A binder to this site on the SSB domain of Thermus aquaticus single-stranded DNA-binding protein faces two kinds of chemistry. A pair of strands and their turn expose a leucine, a tyrosine and bare backbone, while the neighbouring helix carries glutamates flanked by arginines. The problem is to cover the first surface without leaving the charges of the second buried and unpaired. Every structure and binding effect described here was predicted by computation rather than measured.

Target sequence: LNQVILMGNLTRDPDLRYTPQGTAVVRLGLAVNERRRGQEEERTHFLEVQAWRELAEWASELRKGDGLLVIGRLVNDSWTSSSGERRFQTRVEALRLERPT

Starting nanobody: EVQLVESGGRLVRTGGSLRLSCAASGFTDSIYVMGWFRQAPGKEREVVAAILLRRGTTTHASFVKGRFTISRDNAKNTVYLQMNSLKPEDTAVYYCAARDRSSGSVSSPFAYWGQGTQVTVSS

Folding the sequences together gives this model.
């Protein structure tokens, strides 16, 4: 089982792209805020969310600050950089996206 | 049935500008996305820019950053590609393409294609 459920606000306007063959993909920055009892500090988690195809095109019309509910899964990316270093990144791949009411 | 006709491709000098046009005709009310692709000799076709027709959201490939702009004229079902600061590597056949709500496949996401218009950028 690999499932995440997140609610937050976009940190920037969506970054819509198309693959060379014409498949839509969008990258979203999502801020998920937490406030803990007894602490004045606020925690903000900045997460990268990616969506594909029609979901990406729908999401591309959102704007910075818009609220978003994300249902998806965690995906790890790893690669070797041009300098030979191994790099790792975790992102959320969206299965559903909704505007919270 | 949707038909796409490109125009405006020609020879220009490095640093020059050019505007391509794509007129859509036929049953166009279901077209959701229009875009520009290009294919240089010996290379695969690649997306240059796209526009979502519902709200006009645009995106551009990173290799054209700031130099090319897609736009549309809804009254005439026409999309444009304004190409500035042209470089020899922009030489290619430029294609207009479109997708409707139900068209396309996993292997061919855009269903409708024009014949292409040649853009040549000289040194």
């Amino acid at each position: 089982l690999n499932q995440v459920i997140l609610m937050g606000n976009l940190t920037r306007d969506p970054d819509l792209r198309y693959t060379p063959q014409g498949t839509a993909v969008v990258r979203l920055g999502l801020a998920v805020n937490e406030r803990r009892r007894g602490q004045e500090e606020e925690r903000t988690h900045f997460l990268e969310v990616q969506a594909w195809r029609e979901l990406a095109e729908w999401a591309s019309e959102l704007r910075k600050g818009d609220g978003l509910l994300v249902i998806g899964r965690l995906v790890n990316d790893s690669w070797t950089s041009s300098s030979g270093e191994r790099r790792f990144q975790t992102r959320v791949e969206a299965l559903r996206l909704e505007r919270p009411t | 049935e949707v038909q796409l006709v490109e125009s405006g491709g020609r020879l220009v000098r490095t640093g020059g500008s050019l505007r391509l046009s794509c007129a859509a005709s036929g049953f166009t009310d279901s077209i959701y996305v229009m875009g520009w692709f290009r294919q240089a000799p010996g290379k695969e076709r690649e997306v240059v820019a796209a526009i979502l027709l519902r709200r006009g959201t645009t995106t551009h490939a990173s290799f054209v950053k700031g130099r090319f702009t897609i736009s549309r004229d809804n009254a005439k079902n026409t999309v444009y590609l304004q190409m500035n600061s042209l470089k020899p590597e922009d030489t290619a056949v430029y294609y207009c393409a479109a997708r409707d709500r139900s068209s396309g496949s996993v292997s061919s996401p855009f269903a409708y294609w024009g014949q292409g218009t040649q853009v040549t950028v000289s040194s």

Numbering runs sequentially along each chain, without an antibody scheme. At the start, the binder's framework residues Phe37 and Val47, CDR2 residues Ala50 and Thr59, and CDR3 residues Pro109 and Phe110 covered the target's strands around Tyr18 and Gly22. Binder Tyr32, Leu52, Arg55 and Arg99 faced the helix. Each variant was built on the running best and compared with it.

Arg99Lys was predicted to bind better and became the running best. In CDR3, the arginine had formed salt bridges with target Glu54 and Glu57, whereas the lysine paired only with Glu57 and also lay against it. One well-fitted charge pair may have been worth more here than a charge shared between two partners.

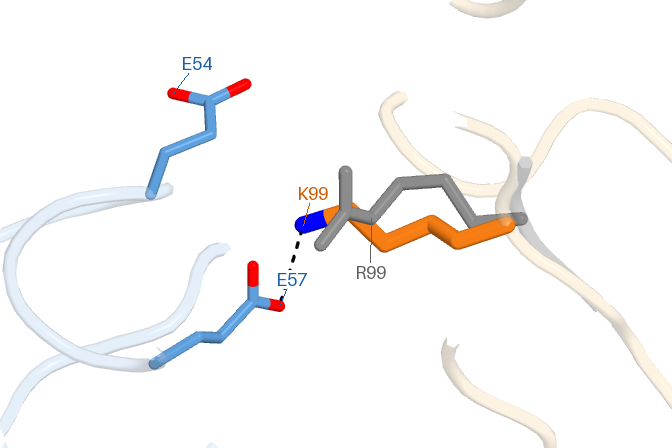
Arg99Lys beside target Glu54 and Glu57, with the old side chain gray, the new one orange and target residues blue. Throughout, dashed lines are the polar contacts of just the one model drawn; some don't hold up in repeat predictions, and the text doesn't count them.

With Tyr32Ala+Lys99Arg+Phe110Tyr, predicted affinity fell sharply. Binder Tyr32, in CDR1, had hydrogen-bonded to target Glu57, and binder Phe110 had rested on target Tyr18 and Gly22. The variant could not be placed reliably. Since the starting design had accommodated Arg99, removing one ring or adding a hydroxyl to the other probably contributed.

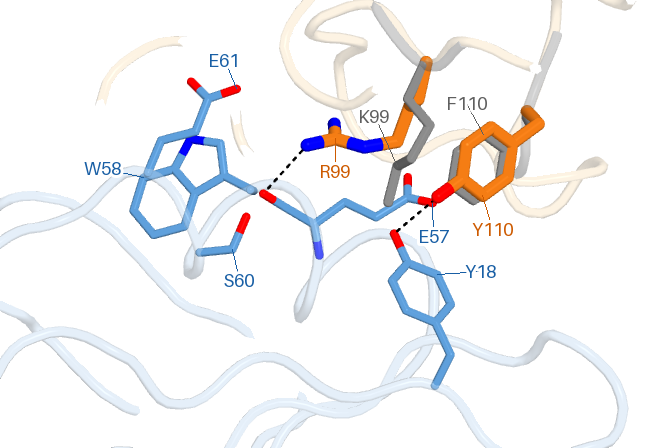
Lys99Arg and Phe110Tyr, with the old binder overlaid on the new pose, near target Tyr18, Glu57 and Glu61.

Arg55Met left predicted affinity about the same. Both CDR2 side chains leaned on target Glu61, suggesting that a long, flexible chain could serve there without a positive charge. The arginine stayed.

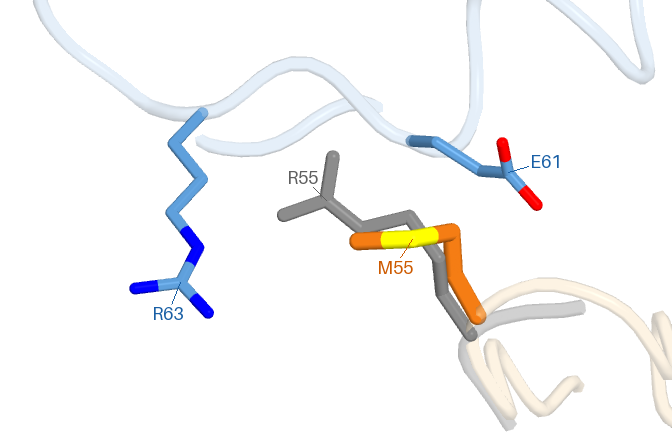
Arg55Met with target Glu61 and Arg63.

Thr57Ile+Ser108Gly+Pro109Glu was predicted to bind about as well as the running best. In CDR2, Ile57 settled against target Glu61, which the threonine had only grazed. In CDR3, Gly108 brushed the target and Glu109 gave up the proline's contact with target Gly22, so gains and losses may have cancelled.

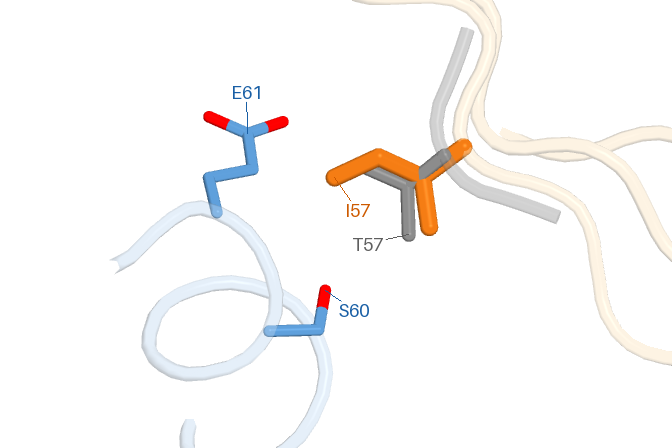
Thr57Ile, from the triple substitution, with target Ser60 and Glu61.

Thr57Ile alone made no appreciable difference to predicted binding. The isoleucine again met target Glu61, and binder Arg55 gained a salt bridge to that residue, but binder Tyr32 no longer lay against target Glu57. A new local contact need not improve the whole interface.

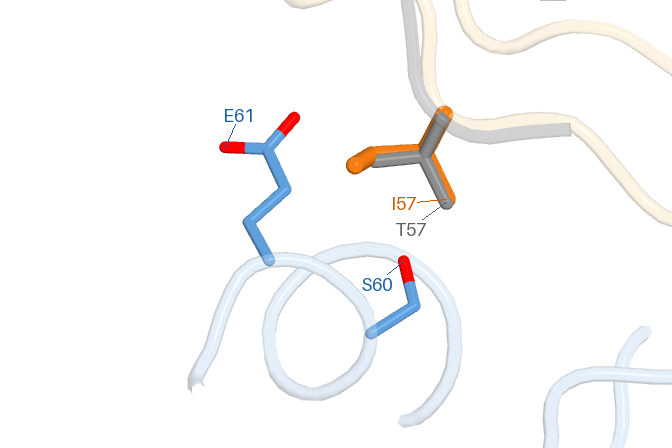
Thr57Ile alone, with target Ser60 and Glu61.

For Thr57Ile+Asp100Val+Val106Asp, predicted affinity rose slightly, and all three substitutions were carried forward. Binder Ile57 and Asp106 only skimmed the target, and Val100 had no stable partner. Elsewhere, binder Glu46 reached target Pro20, and binder Val47 formed a hydrogen bond with that proline, backbone to backbone. As Thr57Ile alone had been neutral, the CDR3 changes probably contributed, perhaps by adjusting how the nanobody sat.

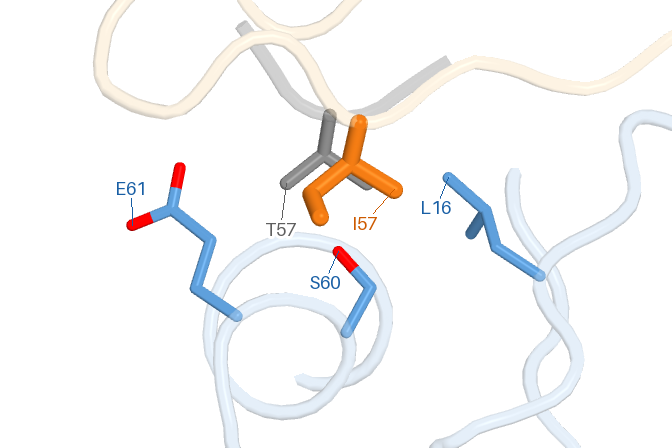
Thr57Ile with target Leu16, Ser60 and Glu61.

Asp29Ser+Ser108Gly+Ala111Pro was predicted to bind much as before. Binder positions 29 and 111 had no lasting contact in either form. Gly108 lost the serine's backbone hydrogen bond to target Glu54, while binder Val33 and Leu52 gained contacts on the helix, possibly in compensation.

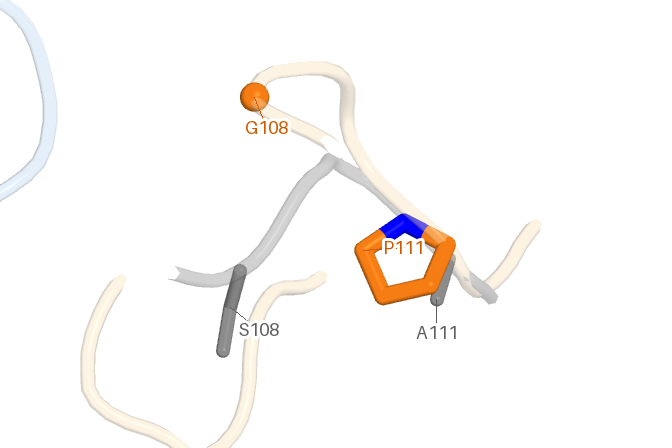
Ser108Gly and Ala111Pro, with the old binder overlaid on the new pose and no target residue near enough to draw.

Asp106Asn+Ser107Leu+Ser108Tyr was predicted to bind more weakly. Binder Ser107 and Ser108 had hydrogen-bonded to target Arg53 and Glu54, respectively. Both bonds disappeared, and although the new tyrosine lay against Arg53, the framework lost its hold on target Pro20. Bulkier, less polar residues seemed a poor trade beside these charges.

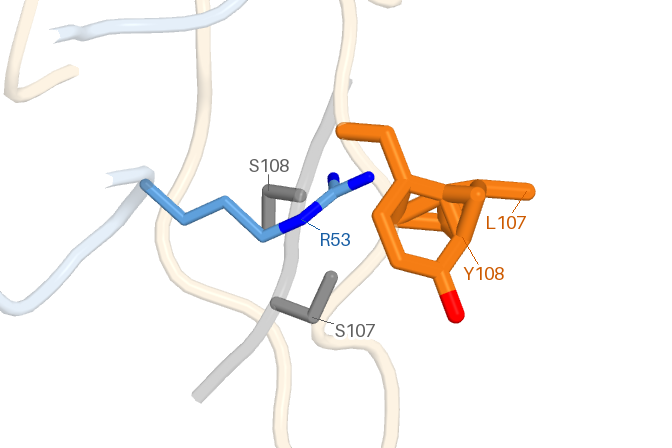
Ser108Tyr and Ser107Leu near target Arg53, with the old binder overlaid on the new pose.

Pro109Glu barely altered predicted affinity. In this running best, binder Pro109 had already lost steady contact with the target, and the glutamate made none either. A charge left in water would be expected to cost little.

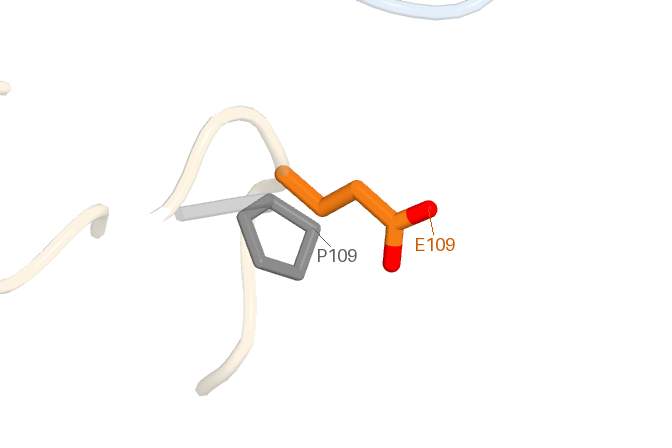
Pro109Glu, with no target residue near enough to draw.

With Arg55Tyr+Asp106His+Ser107Asn, the nanobody was predicted to bind worse. Binder Tyr55 still touched target Glu61 but lost the arginine's hydrogen bond to its backbone. Binder His106 and Asn107 made backbone hydrogen bonds to target Glu54, while contacts with target Leu16 and Gly22 were lost elsewhere. Engaging the helix may have come at the strands' expense.

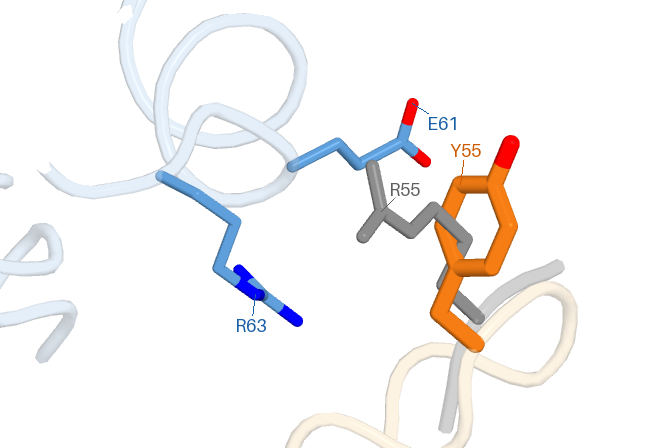
Arg55Tyr with target Glu61 and Arg63.

Lys99Ser caused a large fall in predicted affinity and left no trustworthy pose. Serine is short and neutral, so it could not reproduce the lysine's salt bridge to target Glu57. This single substitution was strong evidence that the pair anchored the modelled complex.

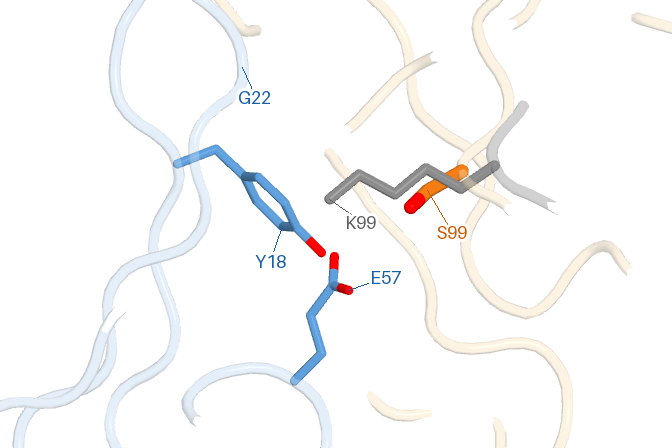
Lys99Ser with target Tyr18, Gly22 and Glu57.

Ser102Arg+Ser108Gly+Ala111Pro was predicted to bind more tightly and became the running best. None of the new CDR3 residues held a steady contact, and the backbone hydrogen bond from binder position 108 to target Glu54 vanished, so the contacts did not explain the gain. The same glycine and proline had been neutral alongside Asp29Ser. That hinted at a role for Arg102, perhaps through attraction to the acidic helix, but did not isolate it.

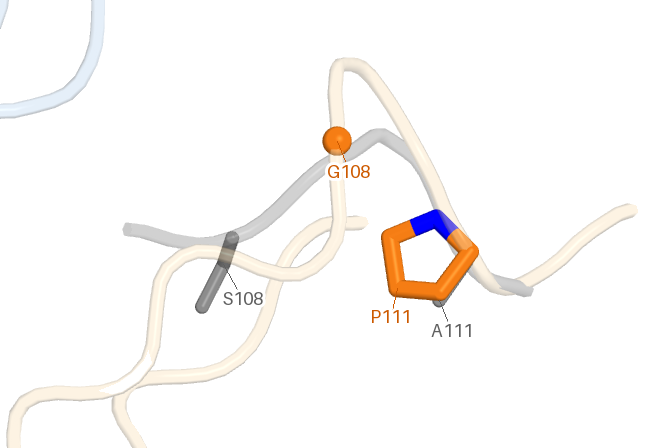
Ser108Gly and Ala111Pro, with the old binder superimposed on the new pose and no target residue within drawing range.

Predicted affinity fell with Arg102Asn+Pro109Glu+Pro111Thr. Binder Pro109 had regained its contact with target Gly22 in the running best, and the glutamate lost it. Contacts with target Leu16, Glu57 and Glu61 also slipped. Removing two prolines may have loosened CDR3, and its more negative charge may have suited the helix less.

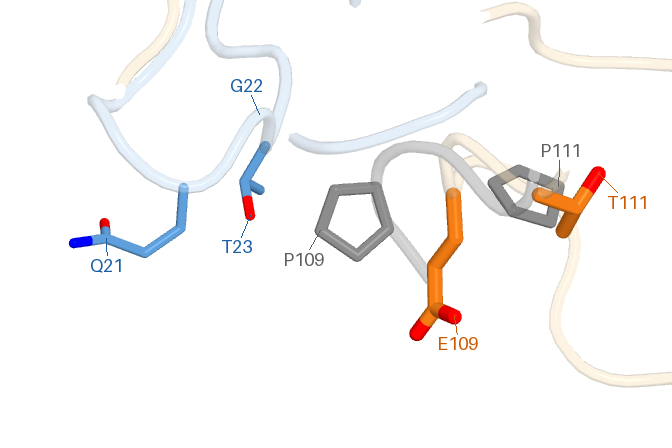
Pro109Glu and Pro111Thr with target Gln21, Gly22 and Thr23.

Lys99Arg+Val100Asp+Pro109Glu was predicted to bind neither better nor worse. Binder Arg99 kept the salt bridge to target Glu57. Binder positions 109 and 110 left target Gly22, while binder Asp106 and Gly108 gained backbone hydrogen bonds to target Arg53 and Glu54. Lysine's earlier advantage may therefore have depended on context or been offset here.

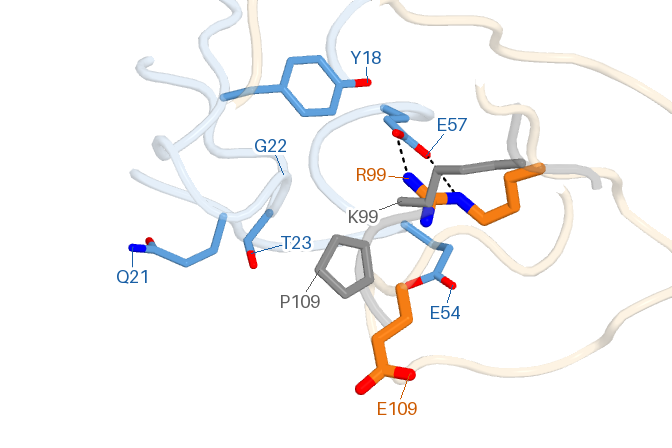
Lys99Arg and Pro109Glu with target residues including Tyr18, Gly22, Glu54 and Glu57.

After Arg101Asn, predicted affinity was essentially unchanged. Neither side chain held the target, but neighbouring Arg102 on the binder gained a salt bridge to target Glu61 and contacts with target Glu57 and Trp58. Those additions brought no evident benefit, and the variant was not kept.

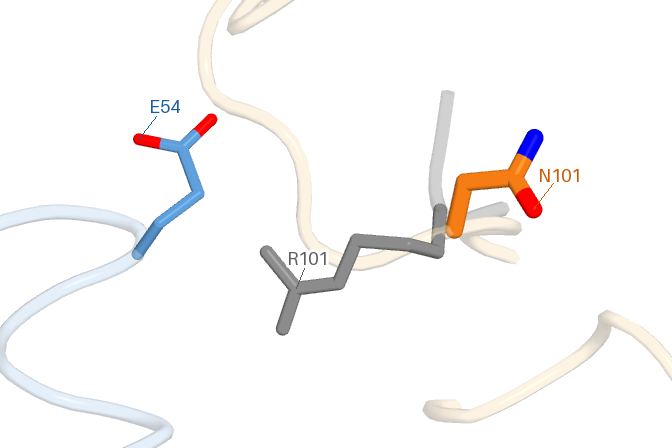
Arg101Asn with target Glu54.

Ile57Thr+Asp106Val+Gly108Ser, which restored three starting residues, was predicted to bind worse. In the running best, binder Asp106 had formed a salt bridge with target Arg53, despite lying near the like charge of target Glu54. Valine could not replace that pairing, and binder Val47 also lost its backbone bond to target Pro20. A new hydrogen bond from binder Thr57 to target Glu61 apparently did not compensate.

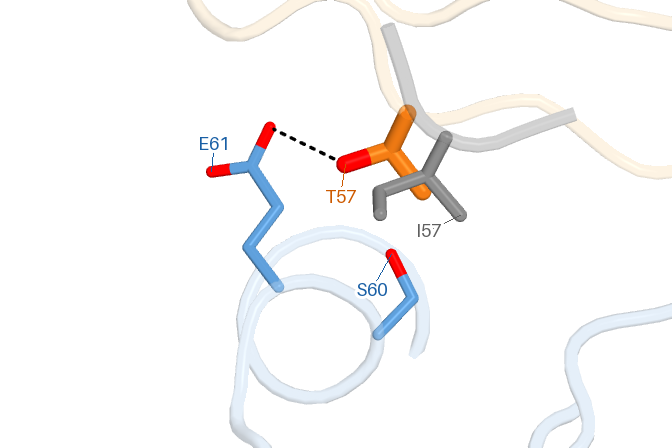
Ile57Thr with target Ser60 and Glu61.

Leu52Asn+Ile57Tyr+Lys99Asn was predicted to bind far more weakly, with no dependable placement on the target. Binder Leu52 had spanned target Leu16 and Glu57, a role for which polar asparagine seemed ill suited. However, losing Lys99 had already been enough for a similar collapse, so the effect of the CDR2 changes remained unknown.

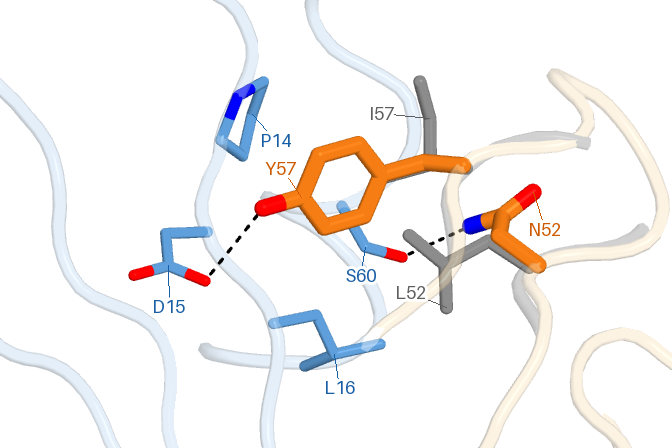
Leu52Asn and Ile57Tyr near target Pro14, Asp15, Leu16 and Ser60, with the old binder overlaid on the new pose.

Val100Gly+Pro109Glu+Pro111Thr lowered predicted affinity. Of the replaced residues, only Pro109 had steadily touched the target, at Gly22, yet binder Tyr32, Arg55 and Thr59 also lost contacts. Adding a glycine while removing two prolines could have made CDR3 more flexible and costlier to order.

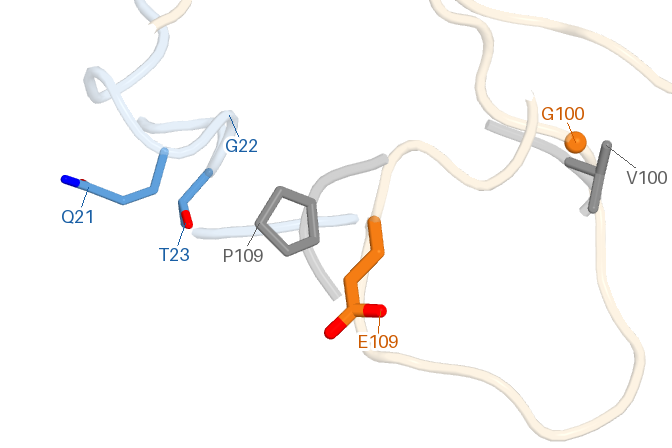
Pro109Glu and Val100Gly with target Gln21, Gly22 and Thr23.

With Ile57Thr+Asp106Ile+Pro109Glu, predicted affinity fell. Binder Thr57 and Glu109 made only glancing contacts, and Ile106 lost the salt bridge to target Arg53, although binder Ser107 gained hydrogen bonds nearby. Every variant that replaced Asp106 was predicted to bind worse, which suggested that the aspartate mattered, though it was never changed alone.

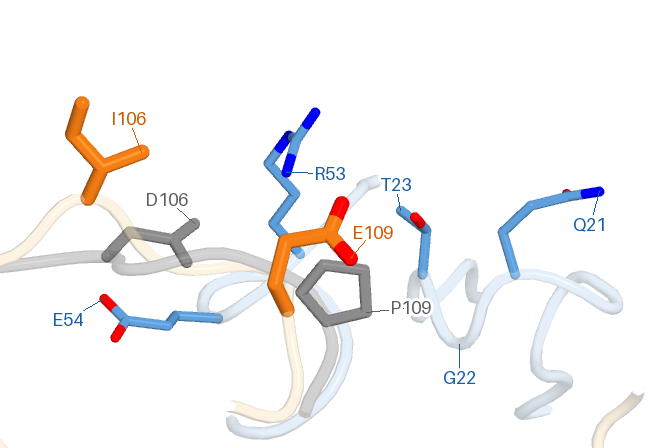
Pro109Glu and Asp106Ile with target Gln21, Gly22, Thr23, Arg53 and Glu54.

The overall best design carried Thr57Ile+Arg99Lys+Asp100Val+Ser102Arg+Val106Asp+Ser108Gly+Ala111Pro. It was predicted to bind far better than the starting nanobody, with moderate confidence in the modelled interface.

Final sequence: EVQLVESGGRLVRTGGSLRLSCAASGFTDSIYVMGWFRQAPGKEREVVAAILLRRGITTHASFVKGRFTISRDNAKNTVYLQMNSLKPEDTAVYYCAAKVRRSGSDSGPFPYWGQGTQVTVSS

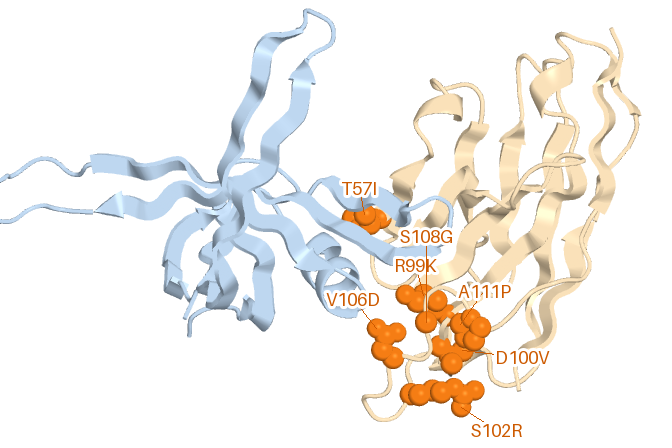
The final complex, with the target pale blue, the binder pale orange and side chains that differ from the start as orange spheres.

Against the target's helix, the predictions favored a long, positive side chain at binder position 99 to pair with target Glu57, with lysine ahead of arginine in the only direct comparison. Binder Tyr32, Val33 and Leu52 surrounded that same glutamate. Binder Arg54 and Arg55 met target Glu61, although methionine served about as well at 55. On the strands, the modelled interface rested on aromatic or nonpolar binder residues, Phe37, Val47, Ala50 and Phe110, over target Tyr18 and Gly22, with binder Val47 and Thr59 hydrogen-bonding to exposed backbone. Most of these positions were never varied, so their roles were read from the structures.

Less directly, the predictions favored a CDR3 with aspartate at 106 near target Arg53, small residues at 107 and 108, and the combination of Arg102, Gly108 and Pro111. They argued most strongly against a short, neutral residue at binder position 99, and also against variants that altered Tyr32 and Phe110 together, replaced Asp106, or removed both CDR3 prolines.